Engineer: The target is the Vibrio UPF0145 protein BCT11_17495: MNLEKILMSTTNSIIDGFYIAENKGIVTSSVVSGTNIFRDVFAGFRDVIGGKSQSYTNKIEEIKLEALEGLKTQAIDKSCNAILGVSIDVDEISGGGKSMLMVTAVGTAVVAKSRS

The starting minibinder is: DEEEKARLVRKARRAWRPLRKKALLMIEQGEPTEDIIREVKRLARRQGVDSSLERSIVRFVREEAAQ

Backbone model:
């Protein structure tokens, strides 16, 4: 099943014309940013004009997309075609003088079938 | 169900720290990068972390080794 074909929703509701044939349970995907998060922030500071917050925002979006792709992979591994109730948590983790971002995506993998 | 989602988020956060600590220790001891990767994969699988987190620790090791 192509990853782009996995339906994802933040709600527990099935879209019109579909029903849940199987509920395969909760799936998770956690991604941690690389070791360079502080360097990325300081590079944006040296560019001064708005670059700092844009670099930070871009990094968060990159990691969010990776976590969502991981959820799709988990759904495919369970032979599911949809993920409901998707939620994303973004955490900043510190350690060793470095700051990292952790994004954890969670959802419920289901088999959705059309009503015929 | 919201509590279970929150529990899984906390579990993932708690799983990261020992993996990072082990990786950094092995790096400091001069272990070959591929041996470090093999070990952190083993630990991640024992902890039952998802494959995205396993890839994250592998990426962390490779990035640290490149410095």

Every structure and outcome here is a model prediction, not an experimental result.

In the first round, is R to N at binder position 20 expected to enhance or reduce affinity?

Analyst: It is expected to reduce it greatly. The binder's R20, in helix 1, lies against target G95 and hydrogen bonds to its backbone. Asparagine loses that hold, probably for lack of reach, and rests on target M100. The starting design remains the reference, the best so far.

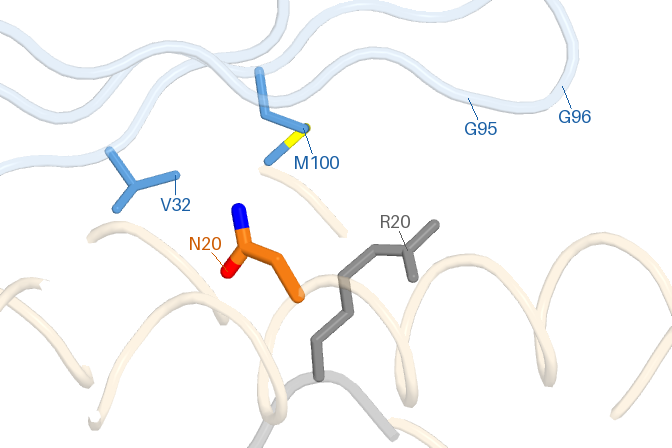
R to N at position 20 near target V32, G95, G96 and M100, with the old side chain gray, the new one orange and target residues blue. Each close-up shows one of several predicted models, with close polar atoms joined by dashes; some don't hold up in repeat predictions, and the text doesn't count them.

Engineer: Does D to S at position 1 make this a weaker binder?

Analyst: Not weaker, just about equivalent in the prediction. This terminal loop residue only grazes target I26 as aspartate and has no stable contact as serine, so little seems to be at stake. The mutation is not kept.

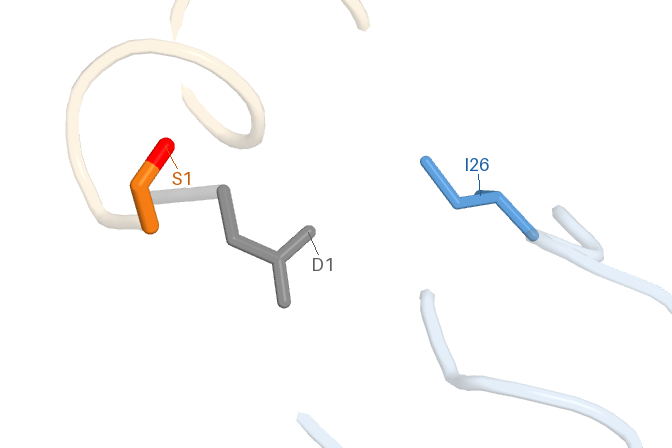
D to S at position 1, with target I26.

Engineer: Where does R to K at position 13 stand relative to the reference?

Analyst: Ahead in predicted binding, and it becomes the new reference. In helix 1, arginine forms a salt bridge with target D91. Lysine bridges to both D89 and D91 on that target strand and packs against D91 and M102. The binder's K5 also gains contact with target I26. Lysine's compact charged tip may fit better between the aspartates.

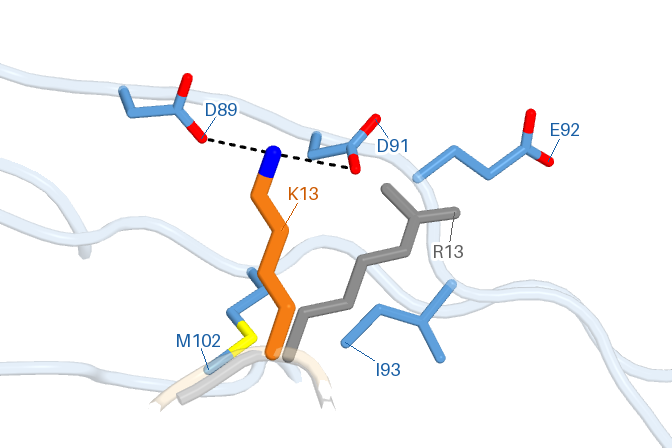
R to K at position 13, with target D89, D91, E92, I93 and M102.

Engineer: Is binding preserved, improved or reduced following K to Y at position 13?

Analyst: Sharply reduced, by prediction, so lysine stays. Tyrosine lies against target I93 and M102, but the salt bridges to target D89 and D91 disappear. A neutral ring apparently cannot replace a positive charge beside this acidic patch.

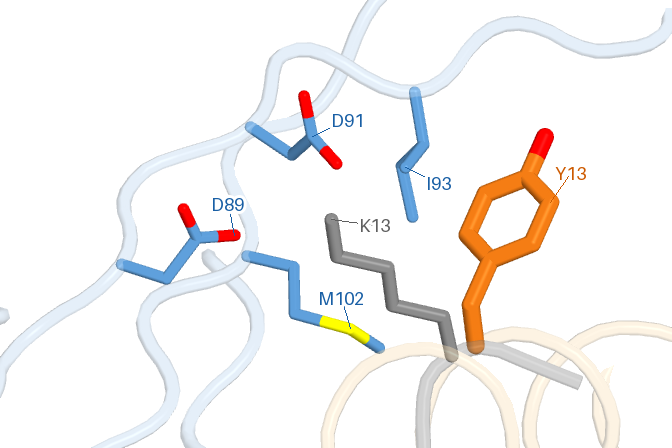
K to Y at position 13, with target D89, D91, I93 and M102.

Engineer: What does A to Q at position 12 do to binding?

Analyst: It strengthens modelled binding. Alanine, in helix 1, only brushes target S30, M102 and T104, whereas the longer glutamine packs against S30. The binder's D50 also gains hydrogen bonds to target T28 and S30, and its V9 reaches target V106, though its L8 leaves target T28. The benefit may come from filling a gap, from these adjustments, or both. The reference now carries Q12 and K13.

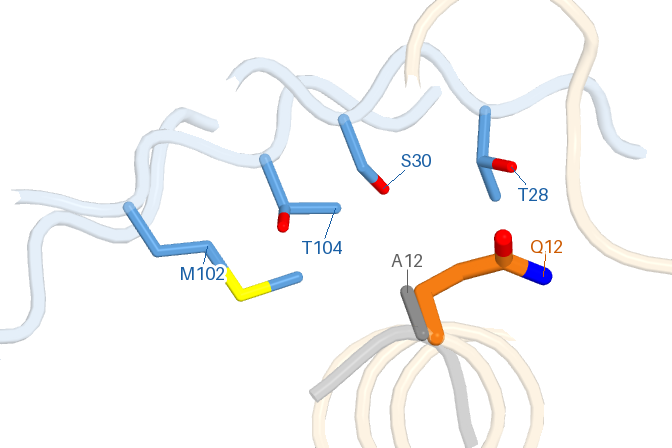
A to Q at position 12, with target T28, S30, M102 and T104.

Engineer: Is E to P at position 4 expected to enhance or reduce affinity?

Analyst: It is expected to do neither, and the reference stands. Glutamate rests against target I26, which proline only skims. That contact seems dispensable, and proline is often tolerated near the start of a helix, as it is placed here.

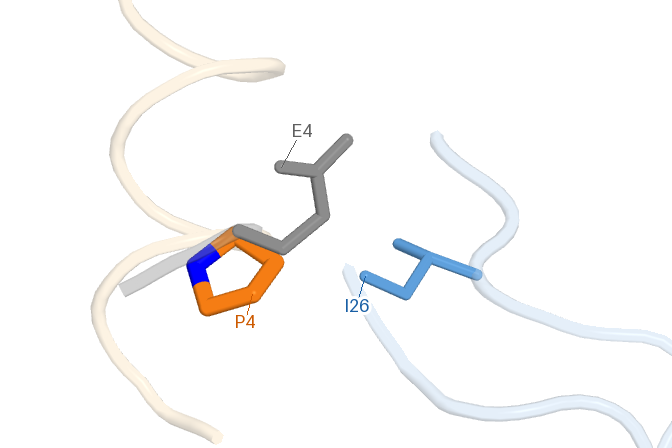
E to P at position 4, with target I26.

Engineer: Does R to N at position 20 make a weaker binder on the current reference?

Analyst: Yes, a far weaker one in the prediction, so arginine stays. Asparagine again gives up the backbone hydrogen bond to target G95, this time settling on target I93 and M100. The binder shifts, and its Q12, K13 and W16 lose interactions with target S30, D91 and V32, respectively. A new salt bridge from binder R17 to target D91 apparently does not compensate.

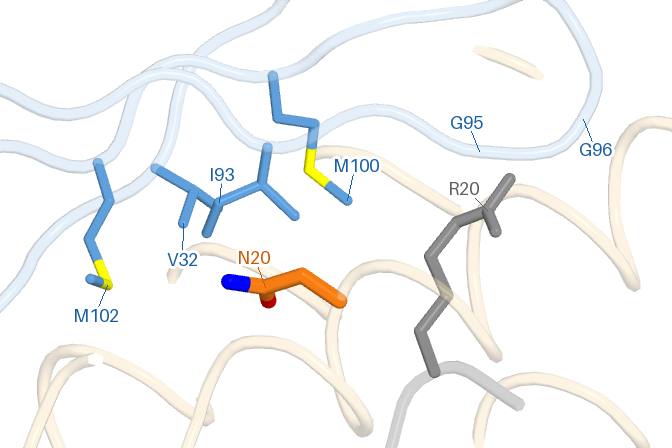
R to N at position 20, with target V32, I93, G95, G96, M100 and M102.

Engineer: Where does S to Q at position 56 stand against the reference?

Analyst: Behind it in computed binding, so it is dropped. Serine, in helix 3, sits against target V32 and hydrogen bonds to its backbone. Glutamine keeps that bond but leans on target V31 instead. The binder's D50 loses its hydrogen bond to the backbone of target S30, and its Q12 also leaves S30. The longer side chain may disturb a close fit along this strand.

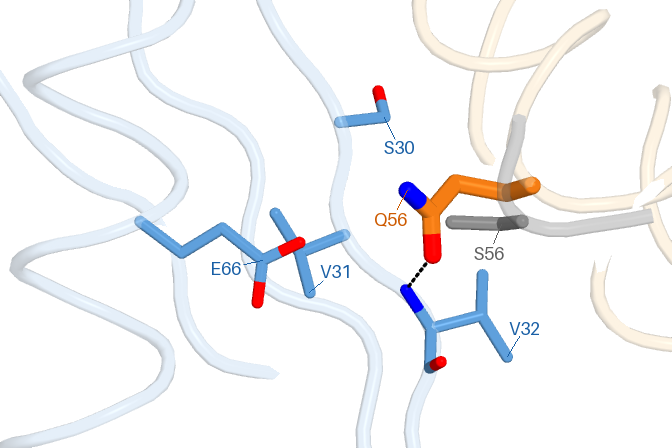
S to Q at position 56, with target S30, V31, V32 and E66.

Engineer: With Q12 now in the binder, is binding preserved, improved or reduced following K to Y at position 13?

Analyst: Predicted binding is greatly reduced, and the reference is unchanged. This variant cannot be placed reliably on the target, so its contacts are unknown. Losing the charge that pairs with target D89 and D91 is a plausible cause, consistent with the earlier tyrosine round.

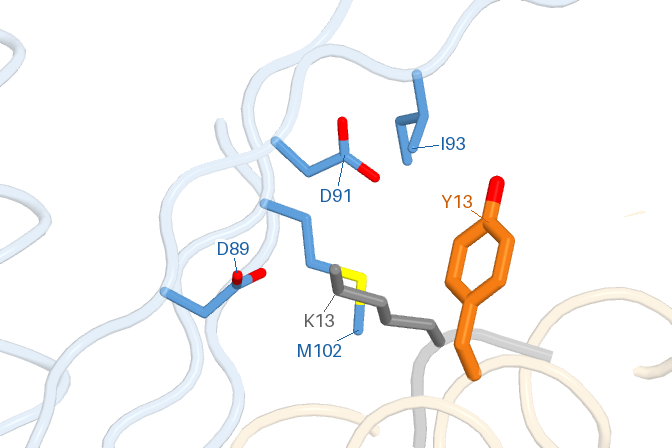
K to Y at position 13, with the variant laid onto the earlier design's pose beside target D89, D91, I93 and M102.

Engineer: What does S to G at position 56 do to binding?

Analyst: It weakens predicted binding severely, so serine stays. Glycine loses the hydrogen bond to the backbone of target V32 and hardly meets that residue. The binder's V9, Q12 and K13 also lose interactions with target T104, S30 and D91, respectively. Glycine may loosen the helix too. Taken with glutamine, this suggests the site needs a side chain that is small yet able to hydrogen bond.

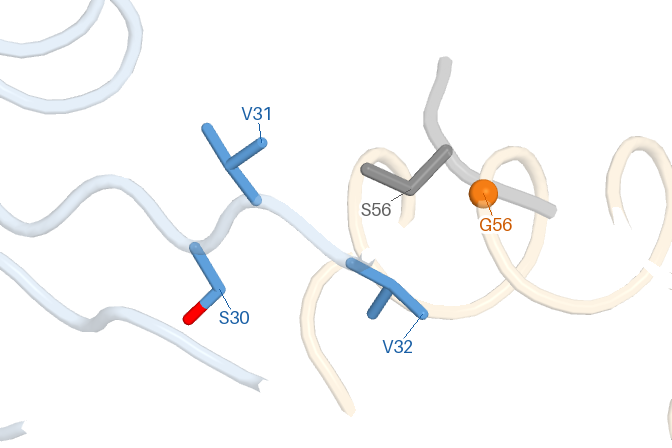
S to G at position 56, with target S30, V31 and V32.

Engineer: Is E to A at position 63 expected to enhance or reduce affinity?

Analyst: Neither, according to the prediction, and it is not adopted. Glutamate, late in helix 3, hydrogen bonds to the backbone and side chain of target T35, in a loop. Alanine merely grazes target G34. Those bonds seem to add little, perhaps because water can satisfy the same groups.

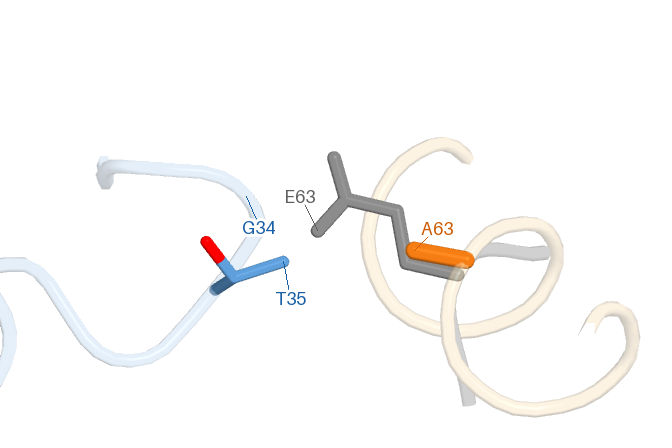
E to A at position 63, with target G34 and T35.

Engineer: Does E to D at position 2 make the binder weaker?

Analyst: Not weaker; computed binding is roughly equivalent. Neither residue holds a lasting contact with the target from the start of helix 1, and the mutation preserves the charge. The reference keeps glutamate.

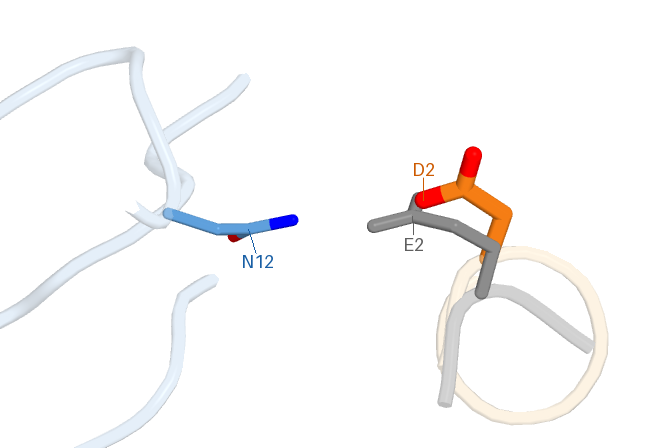
E to D at position 2, with target N12.

Engineer: Where does E to I at position 64 stand relative to the reference?

Analyst: Behind it in predicted binding, so glutamate stays. The binder's E64, in helix 3, forms a salt bridge with target K98. Isoleucine packs against target I93, K98, M100 and M102 and makes a backbone hydrogen bond to K98, but the binder sits in a different pose. The lost charge pair or the rearrangement may outweigh the added hydrophobic contact.

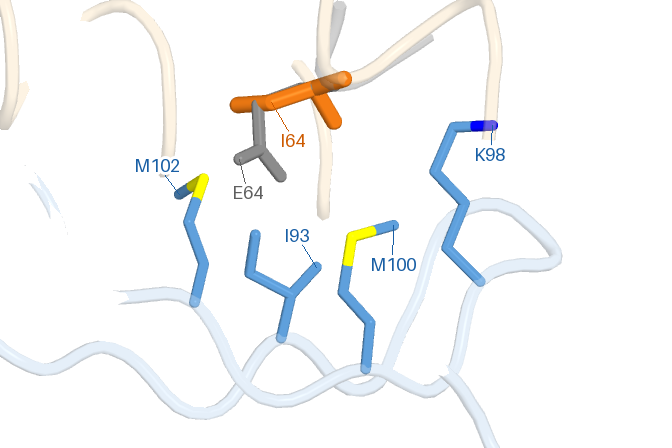
E to I at position 64, with the old binder laid onto the new pose beside target I93, K98, M100 and M102.

Engineer: Is binding preserved, improved or reduced following R to F at position 20?

Analyst: Much reduced in the model, and the mutation is discarded. Like asparagine, phenylalanine abandons target G95, here for target I93 and M100. The binder's Q12 leaves target S30, and its K13 loses the bridge to target D91. Since a small polar residue and a large aromatic one both fare badly, the likely requirement is arginine's combination of reach and hydrogen bond donation.

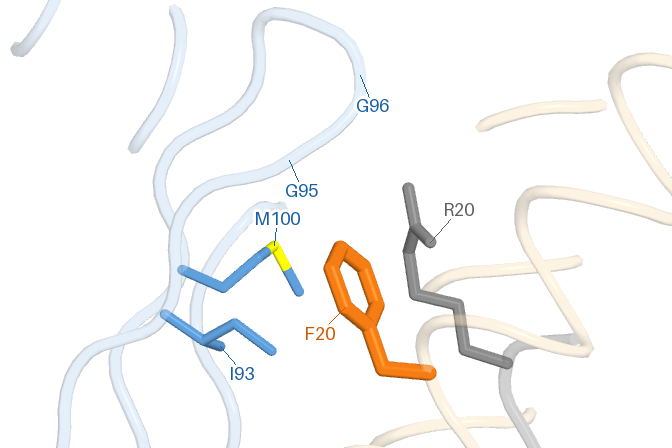
R to F at position 20, with target I93, G95, G96 and M100.

Engineer: What does L to H at position 53 do to binding?

Analyst: It is predicted to weaken binding drastically, so leucine stays. The binder's L53, in helix 3, nestles against target S30 and M102, and its backbone hydrogen bonds to that of S30. The histidine variant has no trustworthy pose, so no new contacts explain the result. A polar ring may fit poorly where leucine packs.

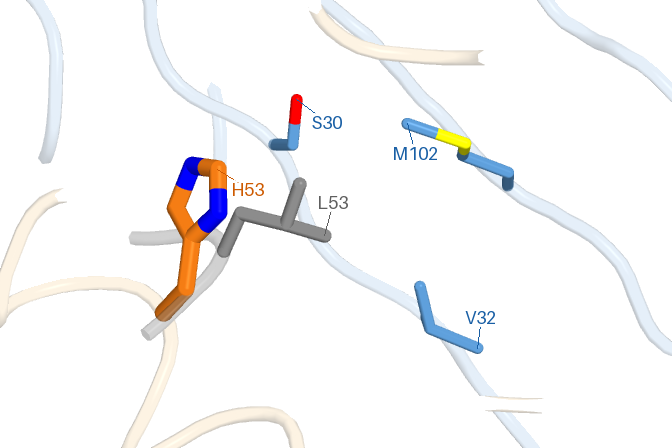
L to H at position 53, with target S30, V32 and M102.

Engineer: Is E to N at position 63 expected to enhance or reduce affinity?

Analyst: It is expected to do neither, and the reference stands. Asparagine loses the hydrogen bonds to target T35 and finds no stable replacement. As with alanine, this suggests that those bonds contribute little.

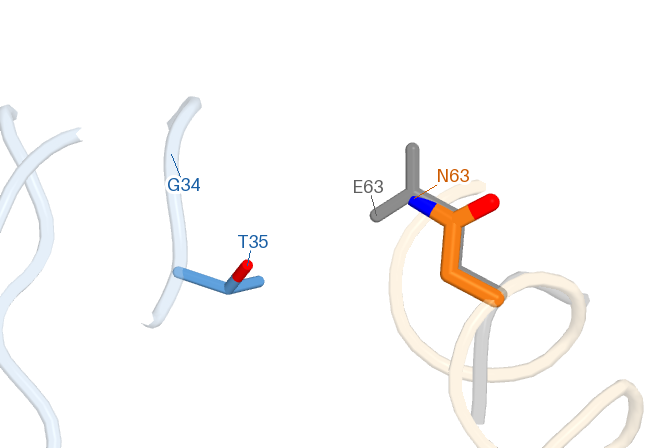
E to N at position 63, with target G34 and T35.

Engineer: Which design is best overall?

Analyst: The one carrying A to Q at position 12 and R to K at position 13. It is predicted to bind better than the start, with a confidently modelled interface: DEEEKARLVRKQKRAWRPLRKKALLMIEQGEPTEDIIREVKRLARRQGVDSSLERSIVRFVREEAAQ

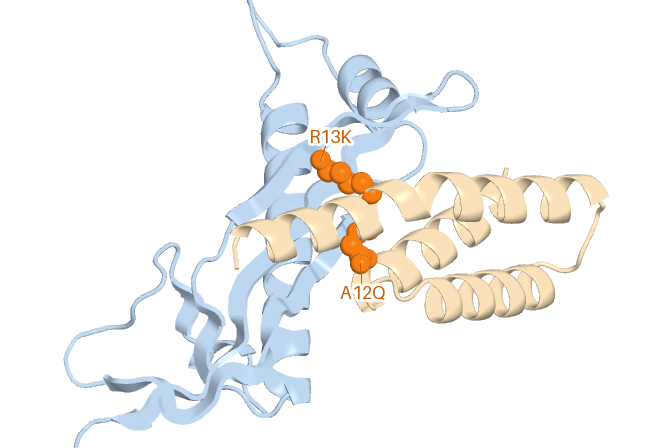
The whole final complex, with the target pale blue, the binder pale orange and side chains that differ from the start as orange spheres.

Engineer: What does this target want from a binder?

Analyst: On the binder's helix 1, the predictions favor glutamine at 12 against target S30, lysine at 13 pairing with target D89 and D91, and arginine at 20 reaching the backbone of target G95. On helix 3, they favor leucine at 53 against target S30 and M102, a small hydrogen bonding serine at 56 beside target V32, and glutamate at 64 opposite target K98. The binder's W16 covers target V32, I93 and M100, and its D50 bonds to target T28 and S30, though no mutation tests either.

Binder positions 1, 2, 4 and 63 tolerate the substitutions tried. The predictions disfavor trading the charged residues at 13, 20 or 64 for hydrophobic packing, shortening 20 to asparagine, putting histidine at 53, and either lengthening or removing the side chain at 56.